# Minibinder edits against a cohesin domain-containing protein

Target, a cohesin domain-containing protein from the Bacteroidota/Chlorobiota group: MSQRKTYRYKNLSVAVQDNEDVTFTVDFISDVNTSYTLVDIPGNNDPEIDDEGSALLGKGSDLRSEKTIVVCDVDNLADQEDRITINFLVNGEVIVPFDKPKSEEPRPIIVLKIKFPEP

Starting binder: MKRILVIFQDSDLKTVRRIRGSLISDIYAKKVNMNESFIFFIVPDDILLEKAIEIVKKFGIPFTAEDLDDDN

Predicted starting complex, target first:
Amino acid sequence: MSQRKTYRYKNLSVAVQDNEDVTFTVDFISDVNTSYTLVDIPGNNDPEIDDEGSALLGKGSDLRSEKTIVVCDVDNLADQEDRITINFLVNGEVIVPFDKPKSEEPRPIIVLKIKFPEP
Amino acid sequence: MKRILVIFQDSDLKTVRRIRGSLISDIYAKKVNMNESFIFFIVPDDILLEKAIEIVKKFGIPFTAEDLDDDN
Repeated sequence: MSQRKTYRYKNLSVAVQDNEDVTFTVDFISDVNTSYTLVDIPGNNDPEIDDEGSALLGKGSDLRSEKTIVVCDVDNLADQEDRITINFLVNGEVIVPFDKPKSEEPRPIIVLKIKFPEP
Repeated sequence: MKRILVIFQDSDLKTVRRIRGSLISDIYAKKVNMNESFIFFIVPDDILLEKAIEIVKKFGIPFTAEDLDDDN
């Protein structure tokens, strides 16, 4: 099978205040040599995360007009790892605790679809 | 609007960059973001999506494409 598997997490919802800064984080528990994450937000400039780290998405009020889409490309998992374990966080809270065997897909694409409603 | 993700099985940055150029120049795709493995872009409707897929097909490398706003 040559096609990379895509894992999808829809209908994620994180309530945020209008003036609250919204930060998205990719935290690799597994050892990953190469990954890339694109975050599509309203406006012209989409944040990117090389490997692990955080990106400021904007204020809650700026993110409500459409779903935020995250595309995480796990391109090279370290050879010794037998599971791909990643925490995806918004403002320090884990919204997706991704944990899948490497044998299922060693190079997953992970797609998150997130709304940021008012509390 | 339709947010489209094209994933390549075996590609290189030069080829994906050329595909990006064609999507921008031929159908005026918006917010075109890429790495070696994928292109993300926006088209207004299914007609332009069909045209985008034909553009990608011309490069002859295997891919999948998904409408990320499709709930099904």

All structures and effects of edits described here were predicted by computation, and none was measured.

## Trial 1: N to D at 33, F to W at 38, L to V at 68

The binder edits N to D at position 33, F to W at position 38 and L to V at position 68 appeared to impair predicted binding severely. The original residues had rested against target L38, the surrounding Y36/V71/D73 patch and I69. The variant could not be placed reliably, and no single edit could be blamed.

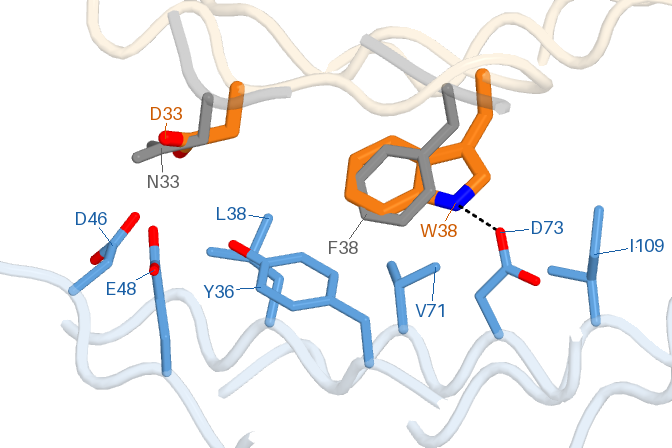
The edits at binder positions 33 and 38 near target Y36, L38, V71 and D73, with old side chains gray, new ones orange and target residues blue. In every panel, a dashed line is a polar contact in that particular model; a bond that most other predictions lack is treated as absent in the text.

## Trial 2: S to H at 37, F to S at 40, T to H at 64

Changing S to H at position 37, F to S at position 40 and T to H at position 64 would probably weaken binding greatly. Binder S37 had hydrogen-bonded to target R4 and D73, while binder F40 lay against target L38 and D40, and binder T64 against target Q3. No dependable complex emerged to show which change mattered.

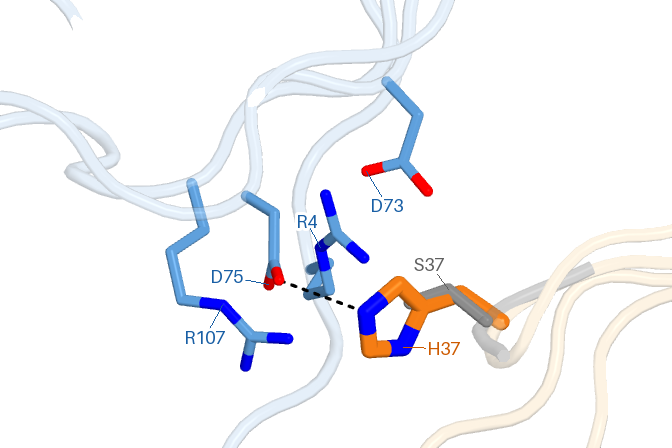
S to H at binder position 37, with target R4, D73, D75 and R107.

## Trial 3: F to M at 38

The predicted outcome of F to M at position 38 was an improvement, and this variant became the current lead. The ring, on the binder's third strand, had touched target Y36, L38, V71 and D73, whereas methionine kept only Y36. Elsewhere, binder Q9 reached target M1 and binder L68 reached target V111. A flexible side chain may have let the surfaces settle together better.

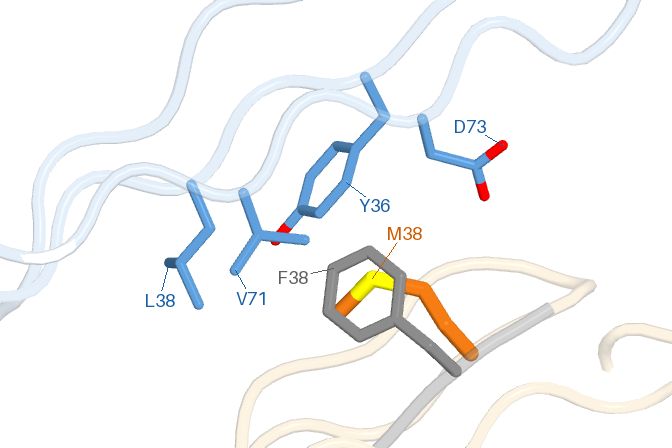
F to M at binder position 38, with target Y36, L38, V71 and D73.

## Trial 4: N to Y at 35

With N to Y at position 35, modeled binding fell below the current lead's. Asparagine, on the second strand, had touched target Y36 and hydrogen-bonded to target D73. Tyrosine lay against both and target D75, but that hydrogen bond disappeared, as did the one from binder S37 to D73. Extra packing apparently could not replace polar partners for this carboxylate.

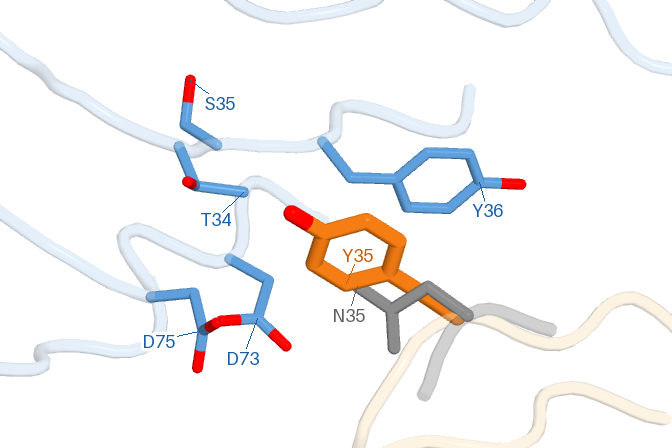
N to Y at binder position 35, with target Y36, D73 and D75.

## Trial 5: N to Y at 35, F to I at 40, L to A at 68

Together, N to Y at position 35, F to I at position 40 and L to A at position 68 appeared to reduce predicted binding sharply. The binder shifted on the target. Its Y35 lacked the hydrogen bond to target D73 and its A68 no longer reached target V111, although its I40 added contact with target I69. The individual contributions could not be separated.

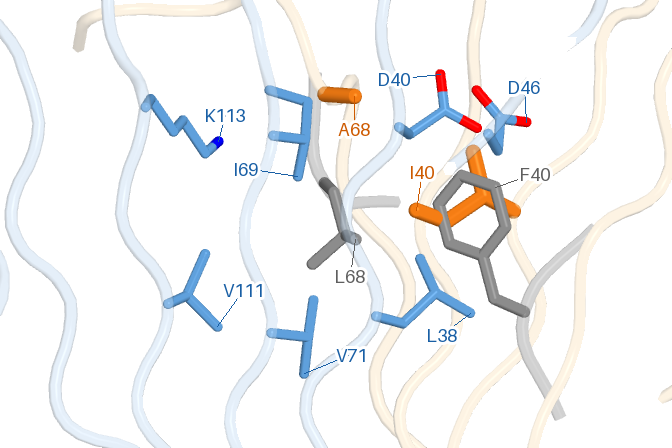
The edits at binder positions 40 and 68, with target L38, D40, I69 and V111.

## Trial 6: D to Q at 69

Changing D to Q at position 69 would probably compromise binding badly. This residue in the binder's tail had only grazed target I69, and glutamine merely brushed I69 and K113. Binder R3 lost its hydrogen bond to the target K67 backbone but gained a salt bridge to target E66. Removing negative charge near target lysines may have hurt, though the contacts did not explain so large a drop.

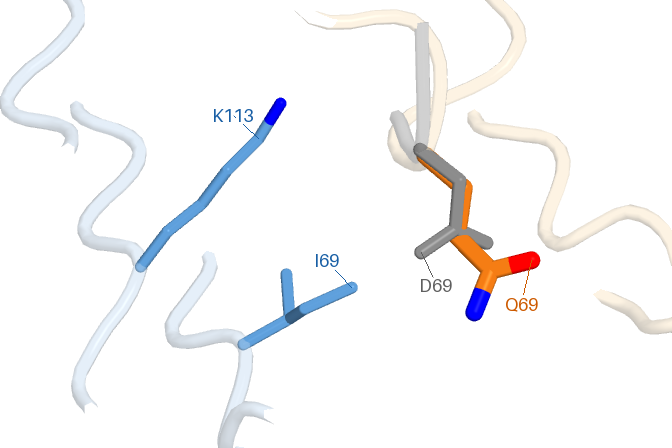
D to Q at binder position 69, with target I69 and K113.

## Trial 7: L to V at 5, K to Y at 31, F to Y at 40

The computed outcome of L to V at position 5, K to Y at position 31 and F to Y at position 40 was a large loss, with no reliable placement. Binder K31 had formed salt bridges with target D40 and D46, which tyrosine could not supply. That was a plausible cause, but the residues facing target V71 and L38 had changed too.

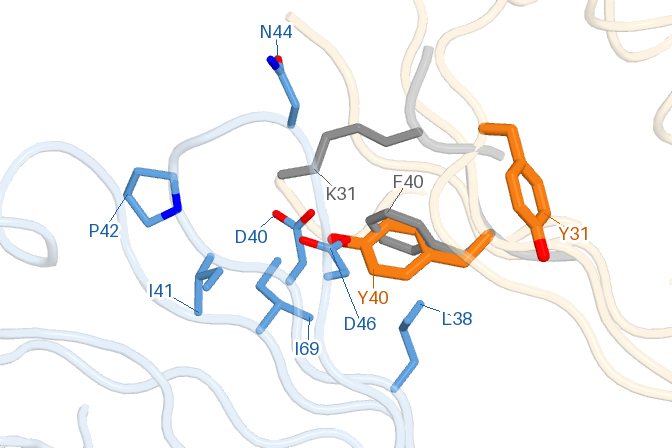
The edits at binder positions 31 and 40, overlaid on the earlier design's pose, with target L38, D40, N44 and D46.

## Trial 8: L to A at 68

On its own, L to A at position 68 left predicted binding far below the current lead's. Leucine had spanned target I69 and V111 while its backbone hydrogen-bonded to target K113. Alanine retained only I69, and binder R3 lost its packing on that residue. A methyl group was probably too short to hold this loop in place.

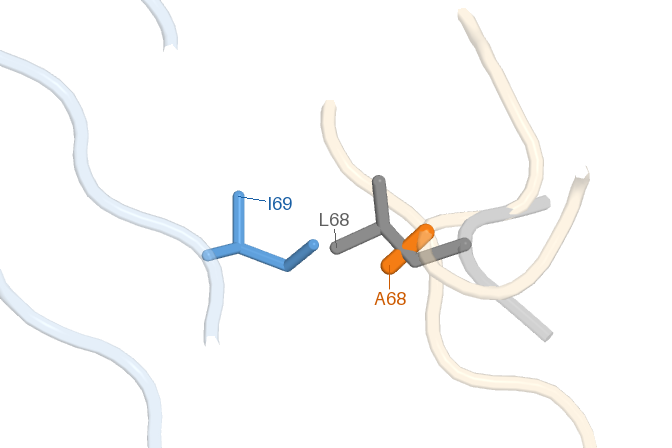
L to A at binder position 68, with the old binder overlaid on the new pose beside target I69.

## Trial 9: T to E at 64

The edit T to E at position 64 appeared to impair modeled binding. Threonine, on the fourth strand, had rested against target Q3. Glutamate kept that contact and added a hydrogen bond to it, so the contacts offered no clear reason for the decline.

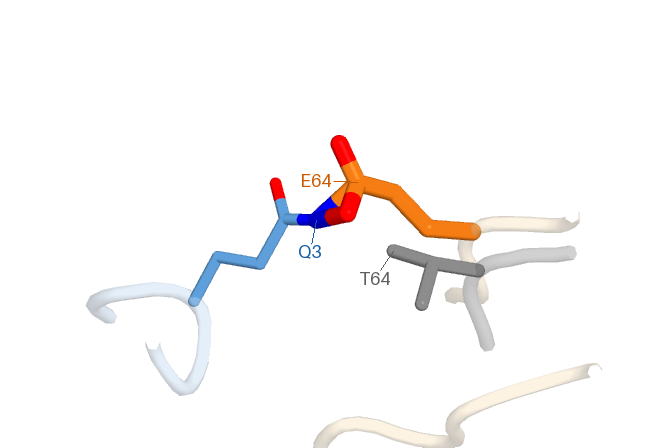
T to E at binder position 64, with target Q3.

## Trial 10: R to T at 3

Changing R to T at position 3 would probably cost much of the binding. Arginine, on the first strand, had formed a salt bridge with target D40, hydrogen-bonded to the target K67 backbone and lain against target I69. Threonine had neither the reach nor the charge for this, which may explain why the binder found no convincing position.

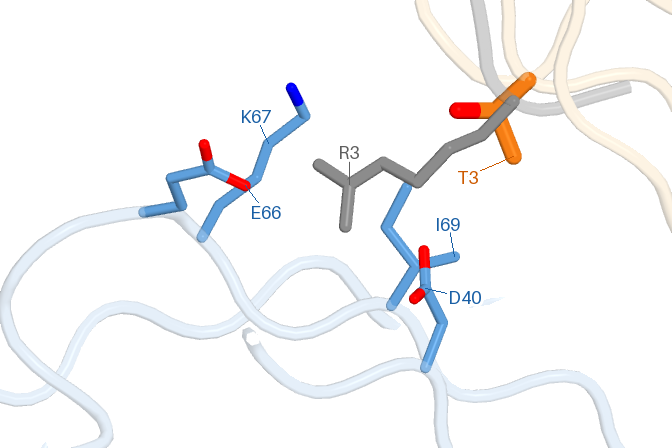
R to T at binder position 3, with target D40, E66, K67 and I69.

## Trial 11: T to Y at 64

The predicted outcome of T to Y at position 64 was a loss. Tyrosine still touched target Q3 and added a hydrogen bond to the target R4 backbone. As with glutamate, a new bond brought no benefit. Threonine's compact, strand-favoring shape may have mattered more.

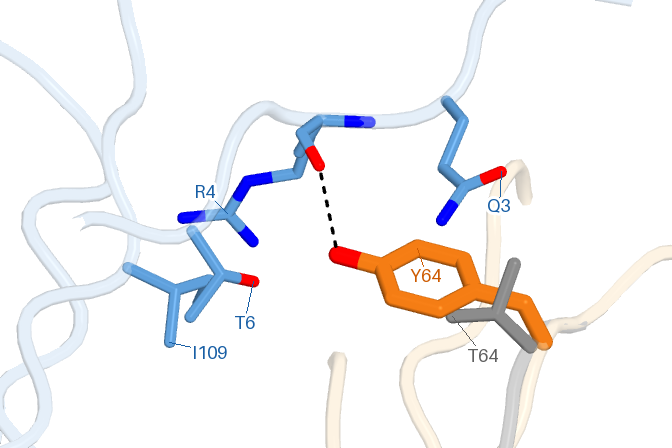
T to Y at binder position 64, with target Q3, R4, T6 and I109.

## Trial 12: R to Q at 3

With R to Q at position 3, computed binding dropped steeply and the complex was again uncertain. Glutamine was longer than threonine and could donate hydrogen bonds, but could not replace the salt bridge to target D40. Both variants suggested a need for arginine's charge, its full length, or both.

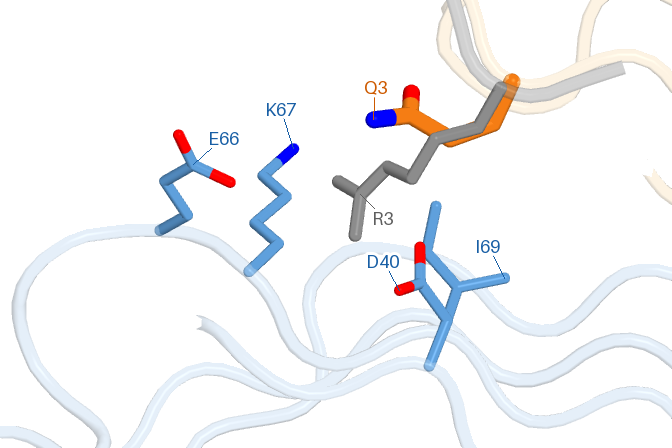
R to Q at binder position 3, with target D40, E66, K67 and I69.

## Trial 13: L to F at 5

The edit L to F at position 5 appeared to damage predicted binding severely, leaving no trustworthy complex. Leucine had packed against target V71 from the binder's first strand. A rigid ring, although also hydrophobic, may have been the wrong shape for that space.

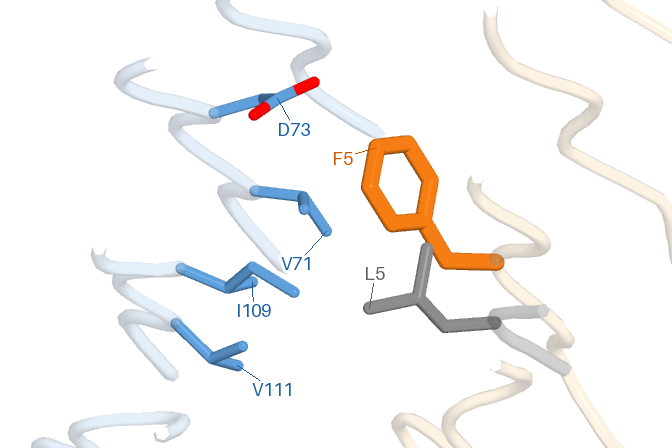
L to F at binder position 5, with target V71, D73, I109 and V111.

## Trial 14: F to M at 40

Changing F to M at position 40 would probably weaken binding greatly. Methionine touched target L38 and D40 just as phenylalanine had. Nearby, however, binder M38 moved from target Y36 to L38, and binder S37 lost its hydrogen bond to target R4. The ring may have braced this strand, although the variant also gained polar contacts elsewhere.

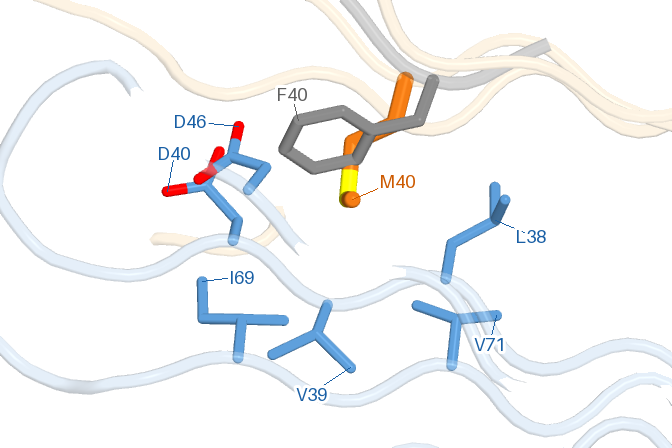
F to M at binder position 40, with target L38, D40, I69 and V71.

## Trial 15: I to R at 42

The modeled outcome of I to R at position 42 was an improvement, and the edit joined M38 in the current lead. Isoleucine, on the third strand, had scarcely reached target D40. Arginine formed salt bridges with target D40 and E66, while binder R3 also engaged E66 and binder N33 hydrogen-bonded to target D46. A long, positive side chain seemed well matched to this acidic patch.

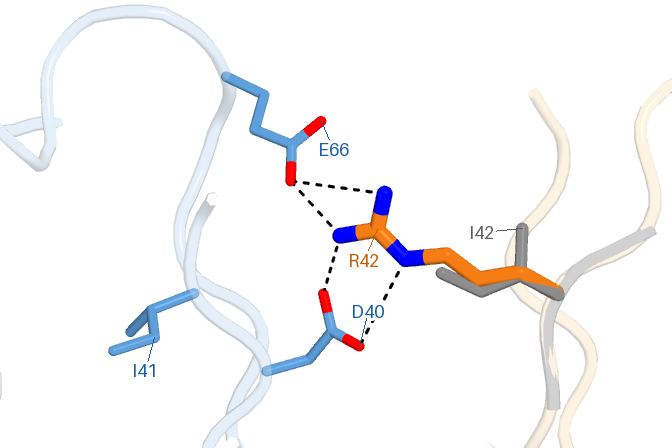
I to R at binder position 42, with target D40, I41 and E66.

## Trial 16: L to M at 5, E to D at 66, L to R at 68

With L to M at position 5, E to D at position 66 and L to R at position 68, predicted binding rose, and all were carried into the current lead. Binder M5 extended beyond target V71 to I109 and V111. Binder D66 gave up the salt bridge that glutamate had made with target R8.

Binder R68 kept target I69, traded V111 for V71 and formed a salt bridge with target D40, while its backbone hydrogen bond moved from target K113 to R8. Broader hydrophobic coverage and added charge pairing could both have helped, but no edit was tested alone.

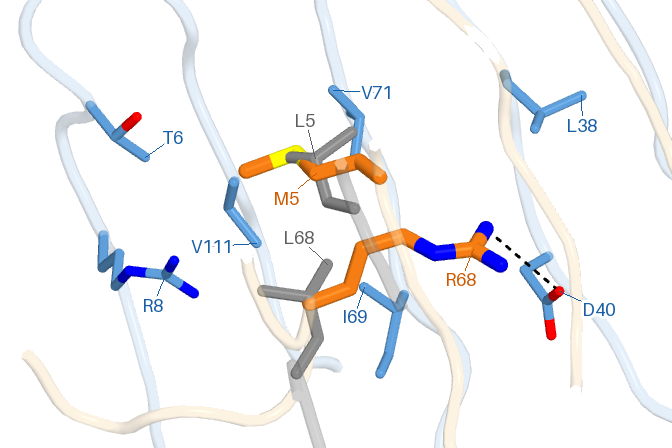
The edits at binder positions 5 and 68, with target R8, D40, I69, V71 and V111.

## Trial 17: F to I at 40, R to I at 42, L to P at 48

Combining F to I at position 40, R to I at position 42 and L to P at position 48 appeared to impair predicted binding heavily, with no reliable placement. The edits removed the ring lying on target Y36, L38 and V71, and the charge paired with target D40 and E66. Binder L48 had made no consistent target contact, but proline could have disrupted its helix. Any of these might have contributed.

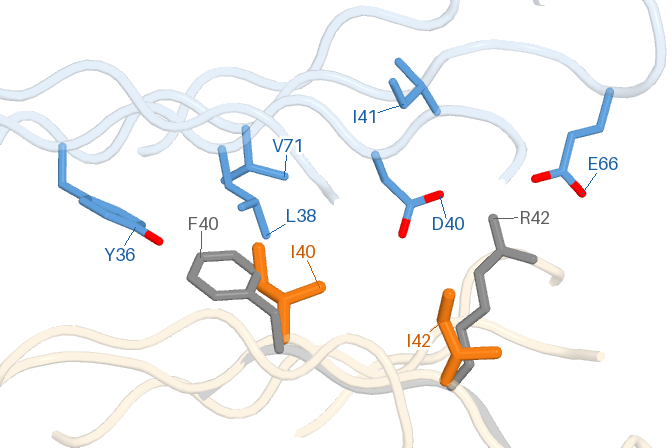
The edits at binder positions 40 and 42, overlaid on the earlier design's pose, with target Y36, L38, D40, E66 and V71.

## The resulting design

The best design came from trial 16 and differed from the start by M5, M38, R42, D66 and R68. Its interface was confidently modeled, and it was predicted to bind far better than the starting binder.

Final binder: MKRIMVIFQDSDLKTVRRIRGSLISDIYAKKVNMNESMIFFRVPDDILLEKAIEIVKKFGIPFTADDRDDDN

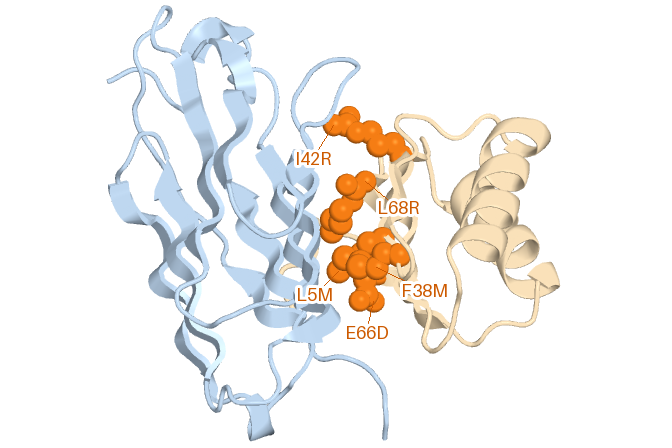
The final complex, with the target pale blue, the binder pale orange and side chains that differ from the start as orange spheres.

## What this target wants from a binder

The predictions favored long, positive side chains around target D40, D46 and E66. Binder R3 and R42 had direct support from single edits, while K31 and R68 were supported by their contacts and by combined edits.

Over target Y36, L38, V71, I109 and V111, shape seemed to matter as much as hydrophobicity. The predictions favored flexible methionine at binder position 38, phenylalanine at 40, and leucine or methionine at 5. They also favored small polar residues at binder positions 35 and 37 beside target D73, and threonine at 64. The binder's acidic tail suited the target's basic edge, with its D69 and D71 pairing with target K67, K10 and K113 in the final model.

The predictions argued against neutralizing binder position 3 or 69, shrinking 68 to alanine, replacing the ring at 40 with methionine, lengthening the side chain at 64, or placing an aromatic ring at 5 or 35.